Student: The target is a Ysc84 actin-binding domain-containing protein from Eubacteriales, possibly just one domain: MGFGFGAPCVPRIVALFDTYPIGATLRIGMDSGFWIGCFGGLQDGVALLTNAKLFSNVGTPIDGHRPVVRIPIRAITFVSQ

The starting binder is an antibody Fv: VH: QVQLQESGPGLVKPSETLSLTCTVSGFSISTGNWHWVRQAPGKGLEWLGVINGSGERDYNTPFTSRLTISVDTSKNQFSLKLSSVTAADTAVYYCARGEQTELEHWGQGTLVTVSS VL: EIVLTQSPDFQSVTPKEKVTITCRASQSVSLYVHWYQQKPDQSPKLLIKHTSELESGIPSRFSGSGSGTDFTLTINSLEAEDAATYYCQQFWDSPRTFGQGTKLEIK

In silico complex, binder last:
Amino acid sequence: MGFGFGAPCVPRIVALFDTYPIGATLRIGMDSGFWIGCFGGLQDGVALLTNAKLFSNVGTPIDGHRPVVRIPIRAITFVSQ
Amino acid sequence: QVQLQESGPGLVKPSETLSLTCTVSGFSISTGNWHWVRQAPGKGLEWLGVINGSGERDYNTPFTSRLTISVDTSKNQFSLKLSSVTAADTAVYYCARGEQTELEHWGQGTLVTVSS
Amino acid sequence: EIVLTQSPDFQSVTPKEKVTITCRASQSVSLYVHWYQQKPDQSPKLLIKHTSELESGIPSRFSGSGSGTDFTLTINSLEAEDAATYYCQQFWDSPRTFGQGTKLEIK
Repeated sequence: MGFGFGAPCVPRIVALFDTYPIGATLRIGMDSGFWIGCFGGLQDGVALLTNAKLFSNVGTPIDGHRPVVRIPIRAITFVSQ
Repeated sequence: QVQLQESGPGLVKPSETLSLTCTVSGFSISTGNWHWVRQAPGKGLEWLGVINGSGERDYNTPFTSRLTISVDTSKNQFSLKLSSVTAADTAVYYCARGEQTELEHWGQGTLVTVSS
Repeated sequence: EIVLTQSPDFQSVTPKEKVTITCRASQSVSLYVHWYQQKPDQSPKLLIKHTSELESGIPSRFSGSGSGTDFTLTINSLEAEDAATYYCQQFWDSPRTFGQGTKLEIK
């Protein structure tokens, strides 16, 4: 087995989420805007944010405050703190 | 290092259009959010609006009928036009850059006086 | 729109004092407040993001705290260069708004 079969290949976005502790305030980008919220972990290719708020691509707050948001990693364009 | 520089006429007659340009260096205007903020003499800061490199924009509510913010990616500039000005529009005008919600980099500001 | 009211409007302070500036929102803004510093004849400068996150390059004597409607900027052991006007800004709801400012002068 070549490289990647002795250890599973981890997609780049999954590895990036591993650098953040549960409870960290994260900024999670999507094509149409970004979320700010409390990181609840990554499970089955879905990132969890709690107490989350949606912003437009220009940083305008949108009426999208949610106790819980589940974001498929395929929809994520960036993650930052 | 990001640098922003406001330019335009310092004196504008009432009822005319205030027009300013912000020239950006050290960063491509196609990335980030580009704001206009003003400050009347002796007063606090007032957010006017924002545009990004793809032309998405948002304006402070009282200004939606008078304010236009535009971006010119080929010149690495963005601009402000405020129509039908009065003495109440006299202020120092700042351009600023932010990644998301914060305004991280600011120009030095330029005073625009609205007077006959 | 959300009104931010700062206290005090003005304070004359001695170097090395601890200075506290408050910002009160007309409705809850959760943790969605930034703080800016504006020295005389200069443009504003970002100090603190999202209530308590110190911007890169800002001295550790600056700190921020609060939640909901009440927020505080604290300067531990004030230095002469801290003479400035300080503004809170909320980004919880559109339009984004600033507090009226708090001016600090050094005796």

Where do they meet?

Tutor: On target strands bearing Arg27, Phe34, Ile36, Lys53 and Phe55, and on the loop around Val58. The heavy chain's CDR-H1 and CDR-H2 lie against that loop, while CDR-H3 and the light-chain CDRs cover the strands. Light-chain Arg96 also hydrogen-bonds to the loop's backbone. Numbering is sequential along each chain. All structures and binding effects here are computed predictions, not measurements. Each mutant is built on and compared with the template, the best design so far.

Student: What does heavy-chain Asn33Phe do?

Tutor: Asn33, in CDR-H1, rests against target Val58. The substitution is predicted to be neutral, so the template stays. The ring also reaches target Phe34, Asn57 and Gly59, but the wider contact brings no evident advantage.

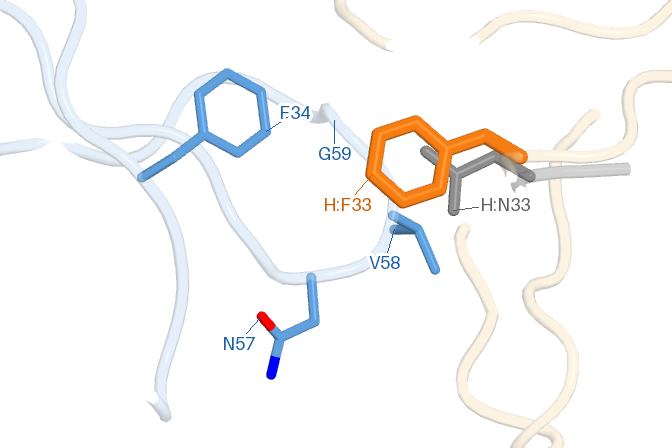
Heavy-chain Asn33Phe, with the old side chain gray, the new one orange, and target Phe34, Asn57, Val58 and Gly59 blue. Each close-up shows one of several predicted models, with close polar atoms joined by dashes; some don't hold up in repeat predictions, and the text doesn't count them.

Student: And heavy-chain Glu99Leu/Thr101Pro?

Tutor: In CDR-H3, Glu99 has no consistent target contact, while Thr101 touches target Phe34 and Phe55. This mutant is less likely to bind, by the model, and has no reliable placement. Proline restricts the backbone and may distort the loop, though either substitution could be responsible.

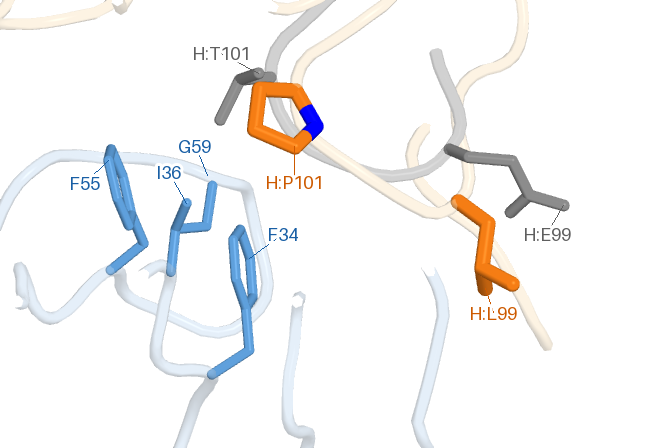
Heavy-chain Glu99Leu/Thr101Pro with target Phe34, Ile36, Phe55 and Gly59.

Student: What about light-chain Phe91Ile?

Tutor: Phe91, in CDR-L3, lies against target Phe55. Predicted binding is essentially unchanged. Isoleucine keeps that contact, suggesting that an aromatic ring is unnecessary here.

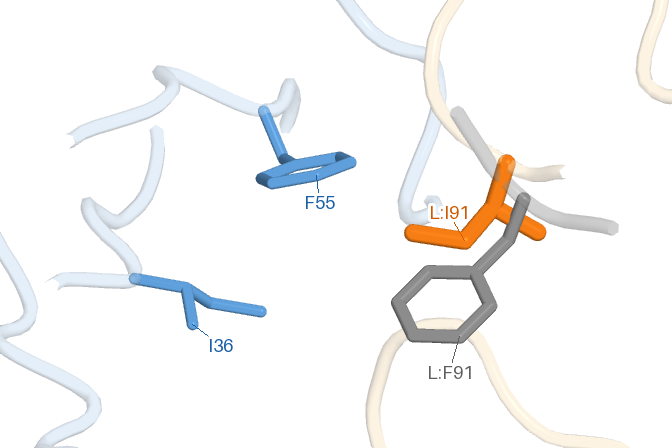
Light-chain Phe91Ile with target Ile36 and Phe55.

Student: And light-chain Phe91Gly?

Tutor: That removes the side chain facing target Phe55 altogether, and is predicted to be deleterious. No dependable complex emerges. Glycine may leave a cavity or make the loop too flexible.

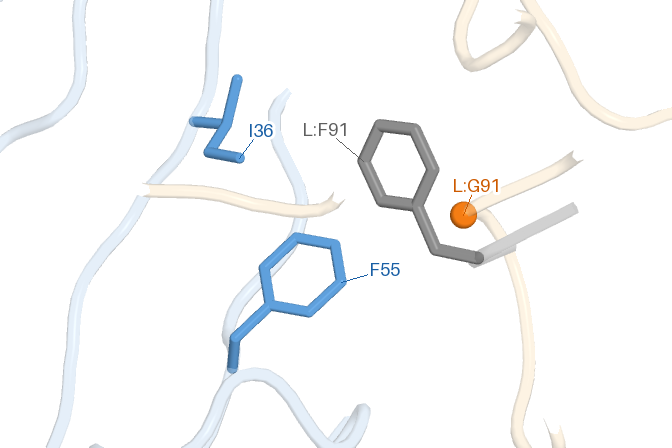
Light-chain Phe91Gly with target Ile36 and Phe55.

Student: How does heavy-chain Gln100Phe fare?

Tutor: Gln100, in CDR-H3, leans on target Arg27. By the model, the mutant is more likely to bind, and it becomes the template. Phe100 still meets Arg27 and adds target Phe34, Phe78 and Ser80, while light-chain Glu53 gains a salt bridge to Arg27. The ring probably suits this patch because it can nestle against both aromatic neighbours and arginine's flat end.

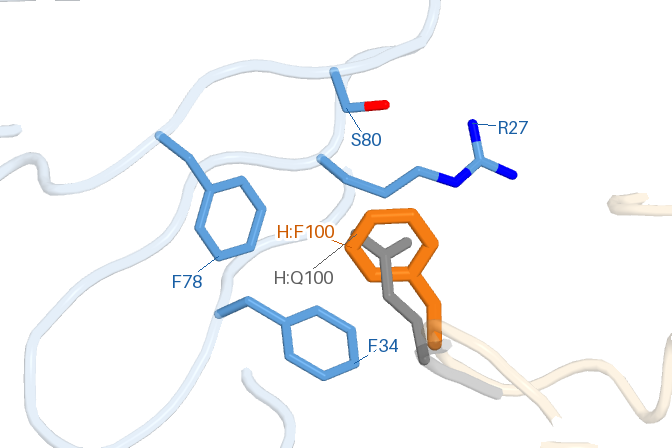
Heavy-chain Gln100Phe with target Arg27, Phe34, Phe78 and Ser80.

Student: What about heavy-chain Asn33Leu/Asp58Asn?

Tutor: Asn33 touches target Val58, and Asp58, in CDR-H2, hydrogen-bonds to target Thr60. The pair is predicted to be neutral and is not kept. Both contacts survive, so the Thr60 bond apparently needs no charge. Heavy-chain Asn52 gains a hydrogen bond to the target loop's backbone, while light-chain Arg96 loses its bond to Val58.

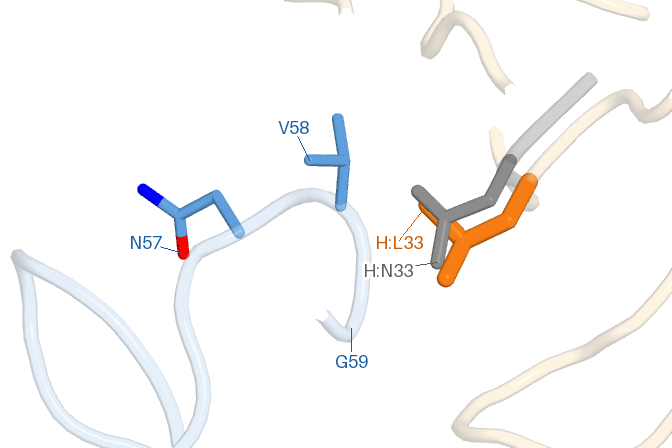
Heavy-chain Asn33Leu with target Asn57, Val58 and Gly59.

Student: And heavy-chain Thr101Leu?

Tutor: In this template, Thr101 sits against target Phe34, Phe55 and Gly59. The model makes this mutant less likely to bind. Leucine keeps those neighbours and adds target Ile36, but light-chain Ser94 loses target Pro61. Perhaps the space suits compact threonine, and extra bulk shifts the surrounding loops.

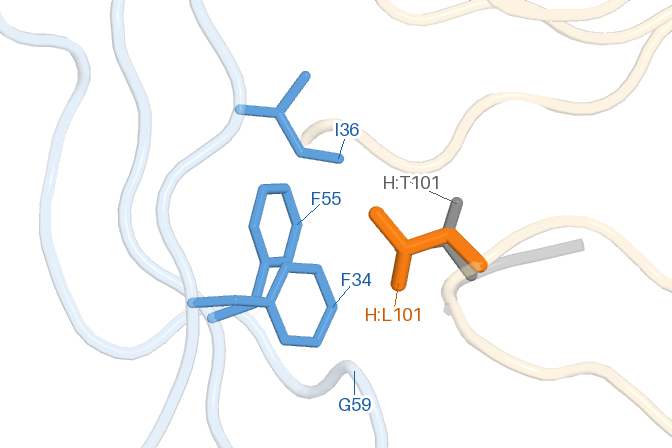
Heavy-chain Thr101Leu with target Phe34, Ile36, Phe55 and Gly59.

Student: What does light-chain Ser94Asp do?

Tutor: Ser94, in CDR-L3, touches target Pro61. The predicted effect is neutral. Aspartate also reaches target Thr60, while light-chain Arg96 loses its hydrogen bond to the backbone of target Val58, so gain and loss may cancel.

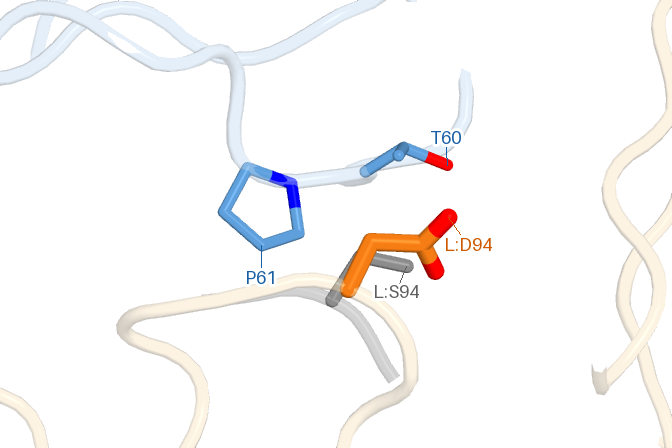
Light-chain Ser94Asp with target Thr60 and Pro61.

Student: And light-chain His50Phe?

Tutor: His50, in CDR-L2, contacts target Thr25 and Ile36. The mutant is about as likely to bind as the template, by the model. Phenylalanine meets the same residues, so either ring seems adequate.

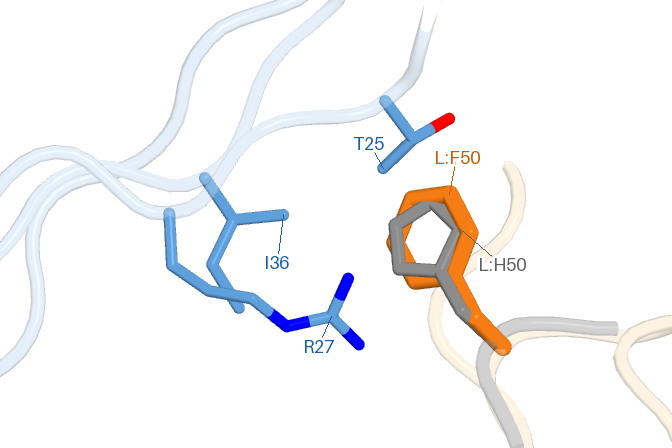
Light-chain His50Phe with target Thr25, Arg27 and Ile36.

Student: How about light-chain Ser30Gln/Ser94Gly?

Tutor: Ser30, in CDR-L1, hydrogen-bonds to target Asn51, and Ser94 rests on target Pro61. Together the substitutions are predicted to be neutral, leaving the template in place. Gln30 bonds to target His65 instead, Gly94 only grazes Pro61, and light-chain Tyr32 lets go of target Ile36. This part of the interface appears to tolerate rearrangement.

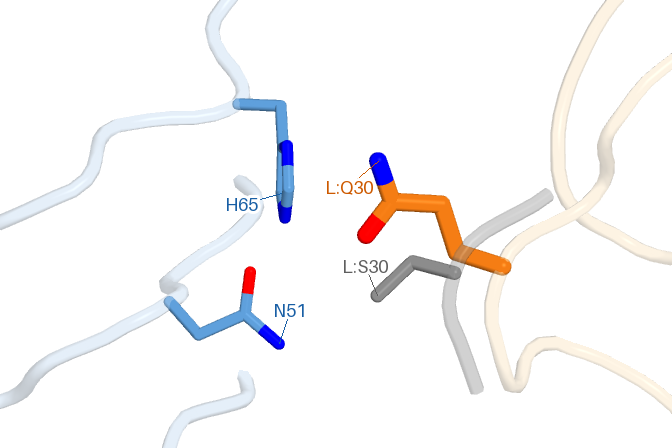
Light-chain Ser30Gln with target Asn51 and His65.

Student: What happens with light-chain Trp92Asp?

Tutor: Trp92, in CDR-L3, lies against target Lys53 and His65, with a backbone hydrogen bond to Lys53. The substitution is predicted to be beneficial and joins Gln100Phe in the template. Asp92 retains the backbone bond and adds a salt bridge to Lys53. Pairing the charges probably outweighs losing the large ring, along with the contacts of light-chain Tyr32 with target Ile36 and light-chain Ser94 with target Pro61.

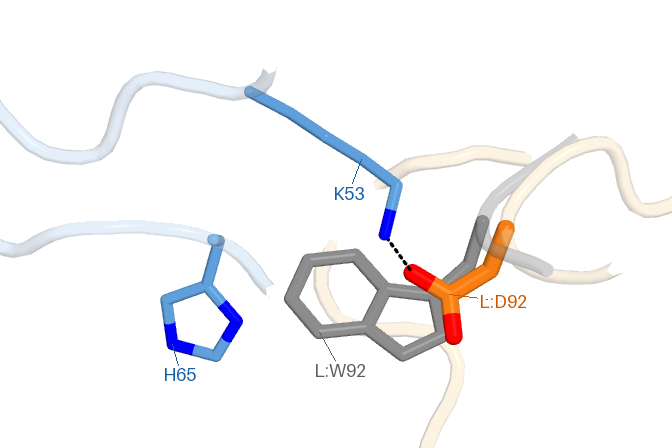
Light-chain Trp92Asp with target Lys53 and His65.

Student: And heavy-chain Asn52Ile/light-chain Phe91Trp?

Tutor: Asn52, in CDR-H2, touches target Val58, and Phe91 touches target Phe55. This mutant is far less likely to bind, by the model. Ile52 adds target Asn57 and Trp91 adds target Ile36, but heavy-chain Asn33 and Asp58 lose their packing against the target loop. The added bulk may push the partners out of register, though neither substitution can be blamed alone.

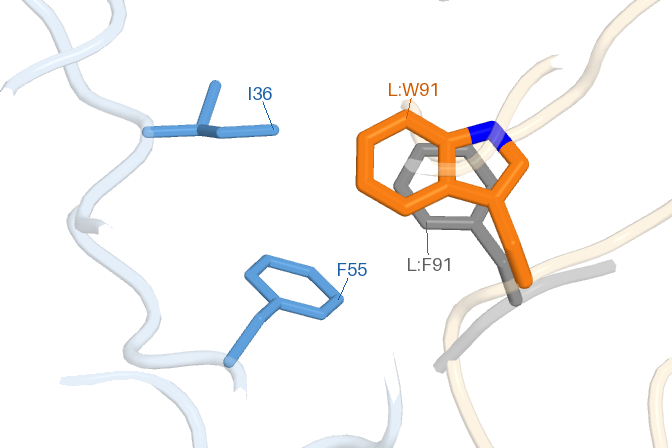
Light-chain Phe91Trp with target Ile36 and Phe55.

Student: What about heavy-chain Glu56Arg/Phe100Thr?

Tutor: Glu56, in CDR-H2, hydrogen-bonds to target Asn57, while Phe100 covers target Arg27, Phe34, Phe78 and Ser80. The combination is predicted to be deleterious. Arg56 touches target Val58 instead of Asn57, and Thr100 no longer reaches Ser80. The cost could come from the missing hydrogen bond, the missing ring, or both.

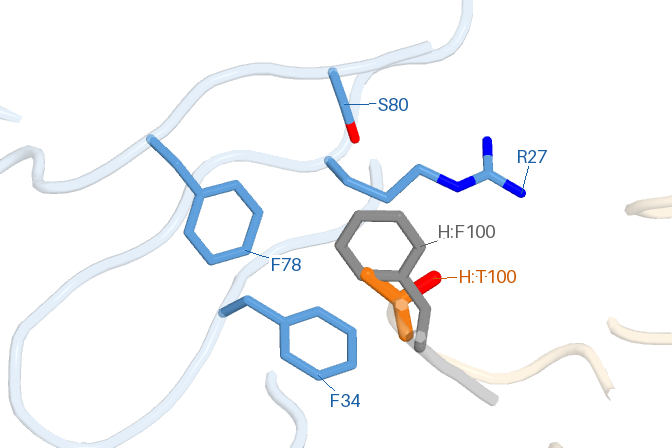
Heavy-chain Phe100Thr with target Arg27, Phe34, Phe78 and Ser80.

Student: How does heavy-chain Arg57Lys/light-chain Phe91Val fare?

Tutor: Arg57, in CDR-H2, only brushes target Val58, and Phe91 rests on target Phe55. Binding is more likely, by the model, so both substitutions enter the template. Neither new side chain makes much target contact. However, light-chain Tyr32 regains its packing and hydrogen bond with target Ile36, and light-chain Asp92 settles against target Lys53, although light-chain Arg96 loses its bond to target Gly59. A smaller hydrophobic residue at 91 might let its neighbours fit better, but isoleucine was neutral in an earlier template, and lysine's share is unknown.

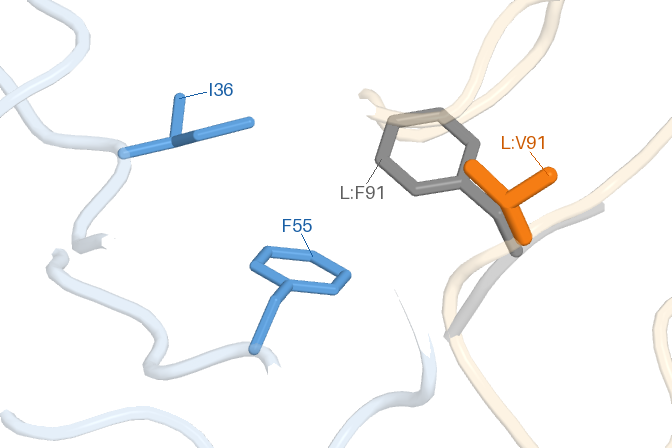
Light-chain Phe91Val with target Ile36 and Phe55.

Student: And light-chain Glu53Thr?

Tutor: Glu53, in CDR-L2, forms a salt bridge with target Arg27. Replacing it is predicted to be strongly deleterious. Thr53 makes no lasting target contact. Arg27 pairs with heavy-chain Glu102 instead, but also lies near positively charged light-chain Lys49. The new pairing probably cannot make up for the lost bridge and that repulsion.

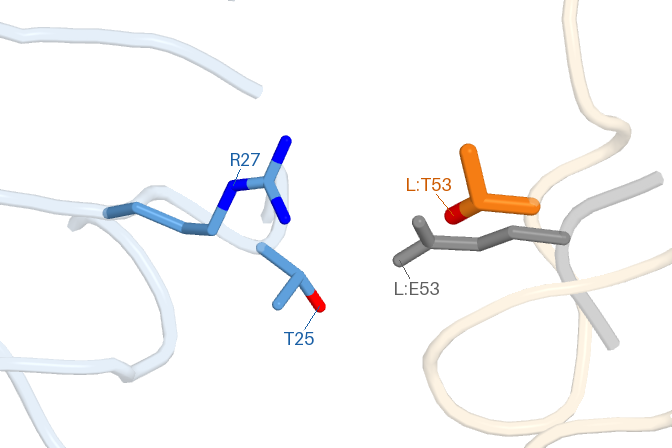
Light-chain Glu53Thr with target Thr25 and Arg27.

Student: What about heavy-chain Val50Trp/light-chain Ser30Asp?

Tutor: Val50, in CDR-H2, sits against target Val58, while Ser30 now just skims target Asn51 and His65. By the model, this mutant is much less likely to bind. Its placement is too uncertain for contacts to explain why. Tryptophan may crowd the target loop, but the new charge could also contribute.

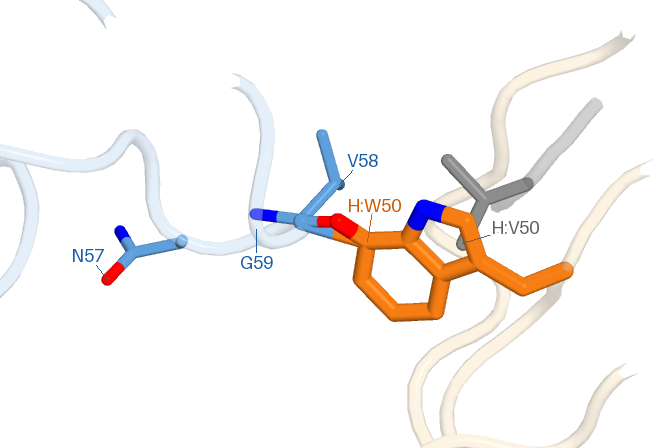
Heavy-chain Val50Trp with target Asn57, Val58 and Gly59.

Student: Which design ranks highest overall?

Tutor: The template carrying heavy-chain Arg57Lys/Gln100Phe and light-chain Phe91Val/Trp92Asp: VH: QVQLQESGPGLVKPSETLSLTCTVSGFSISTGNWHWVRQAPGKGLEWLGVINGSGEKDYNTPFTSRLTISVDTSKNQFSLKLSSVTAADTAVYYCARGEFTELEHWGQGTLVTVSS VL: EIVLTQSPDFQSVTPKEKVTITCRASQSVSLYVHWYQQKPDQSPKLLIKHTSELESGIPSRFSGSGSGTDFTLTINSLEAEDAATYYCQQVDDSPRTFGQGTKLEIK

It is far more likely to bind than the starting design, by the model, and its interface is confidently predicted.

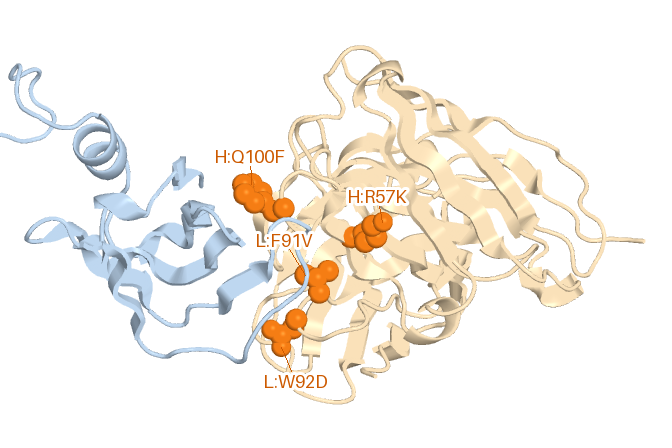
The whole final complex, with the target pale blue, the binder pale orange, and side chains that differ from the start as orange spheres.

Student: So what does this target want from a binder?

Tutor: The predictions favor an aromatic ring at heavy-chain 100, against target Arg27, Phe34 and Phe78, beside a compact threonine at heavy-chain 101 facing target Phe34 and Phe55. They also favor acidic partners for the target's positive charges: light-chain Glu53 for Arg27 and light-chain Asp92 for Lys53. Light-chain 91 appears to suit a hydrophobic side chain of moderate size, with light-chain Tyr32 covering target Ile36, Lys53 and Phe55.

On the target loop, the favored design surrounds Val58 with heavy-chain Asn33, Val50 and Asn52, and supplies hydrogen bonds from heavy-chain Glu56 and Asp58 and light-chain Arg96. Heavy-chain 33 and light-chain 50 and 94 look tolerant of change.

The predictions argue against glycine at light-chain 91, leucine at heavy-chain 101 and removing the acid at light-chain 53. Proline at heavy-chain 101 and tryptophan at heavy-chain 50 or light-chain 91 are also suspect, though each appears only in a double mutant. Overall, they favor matching charge and fitting the available space over simply touching more of the target.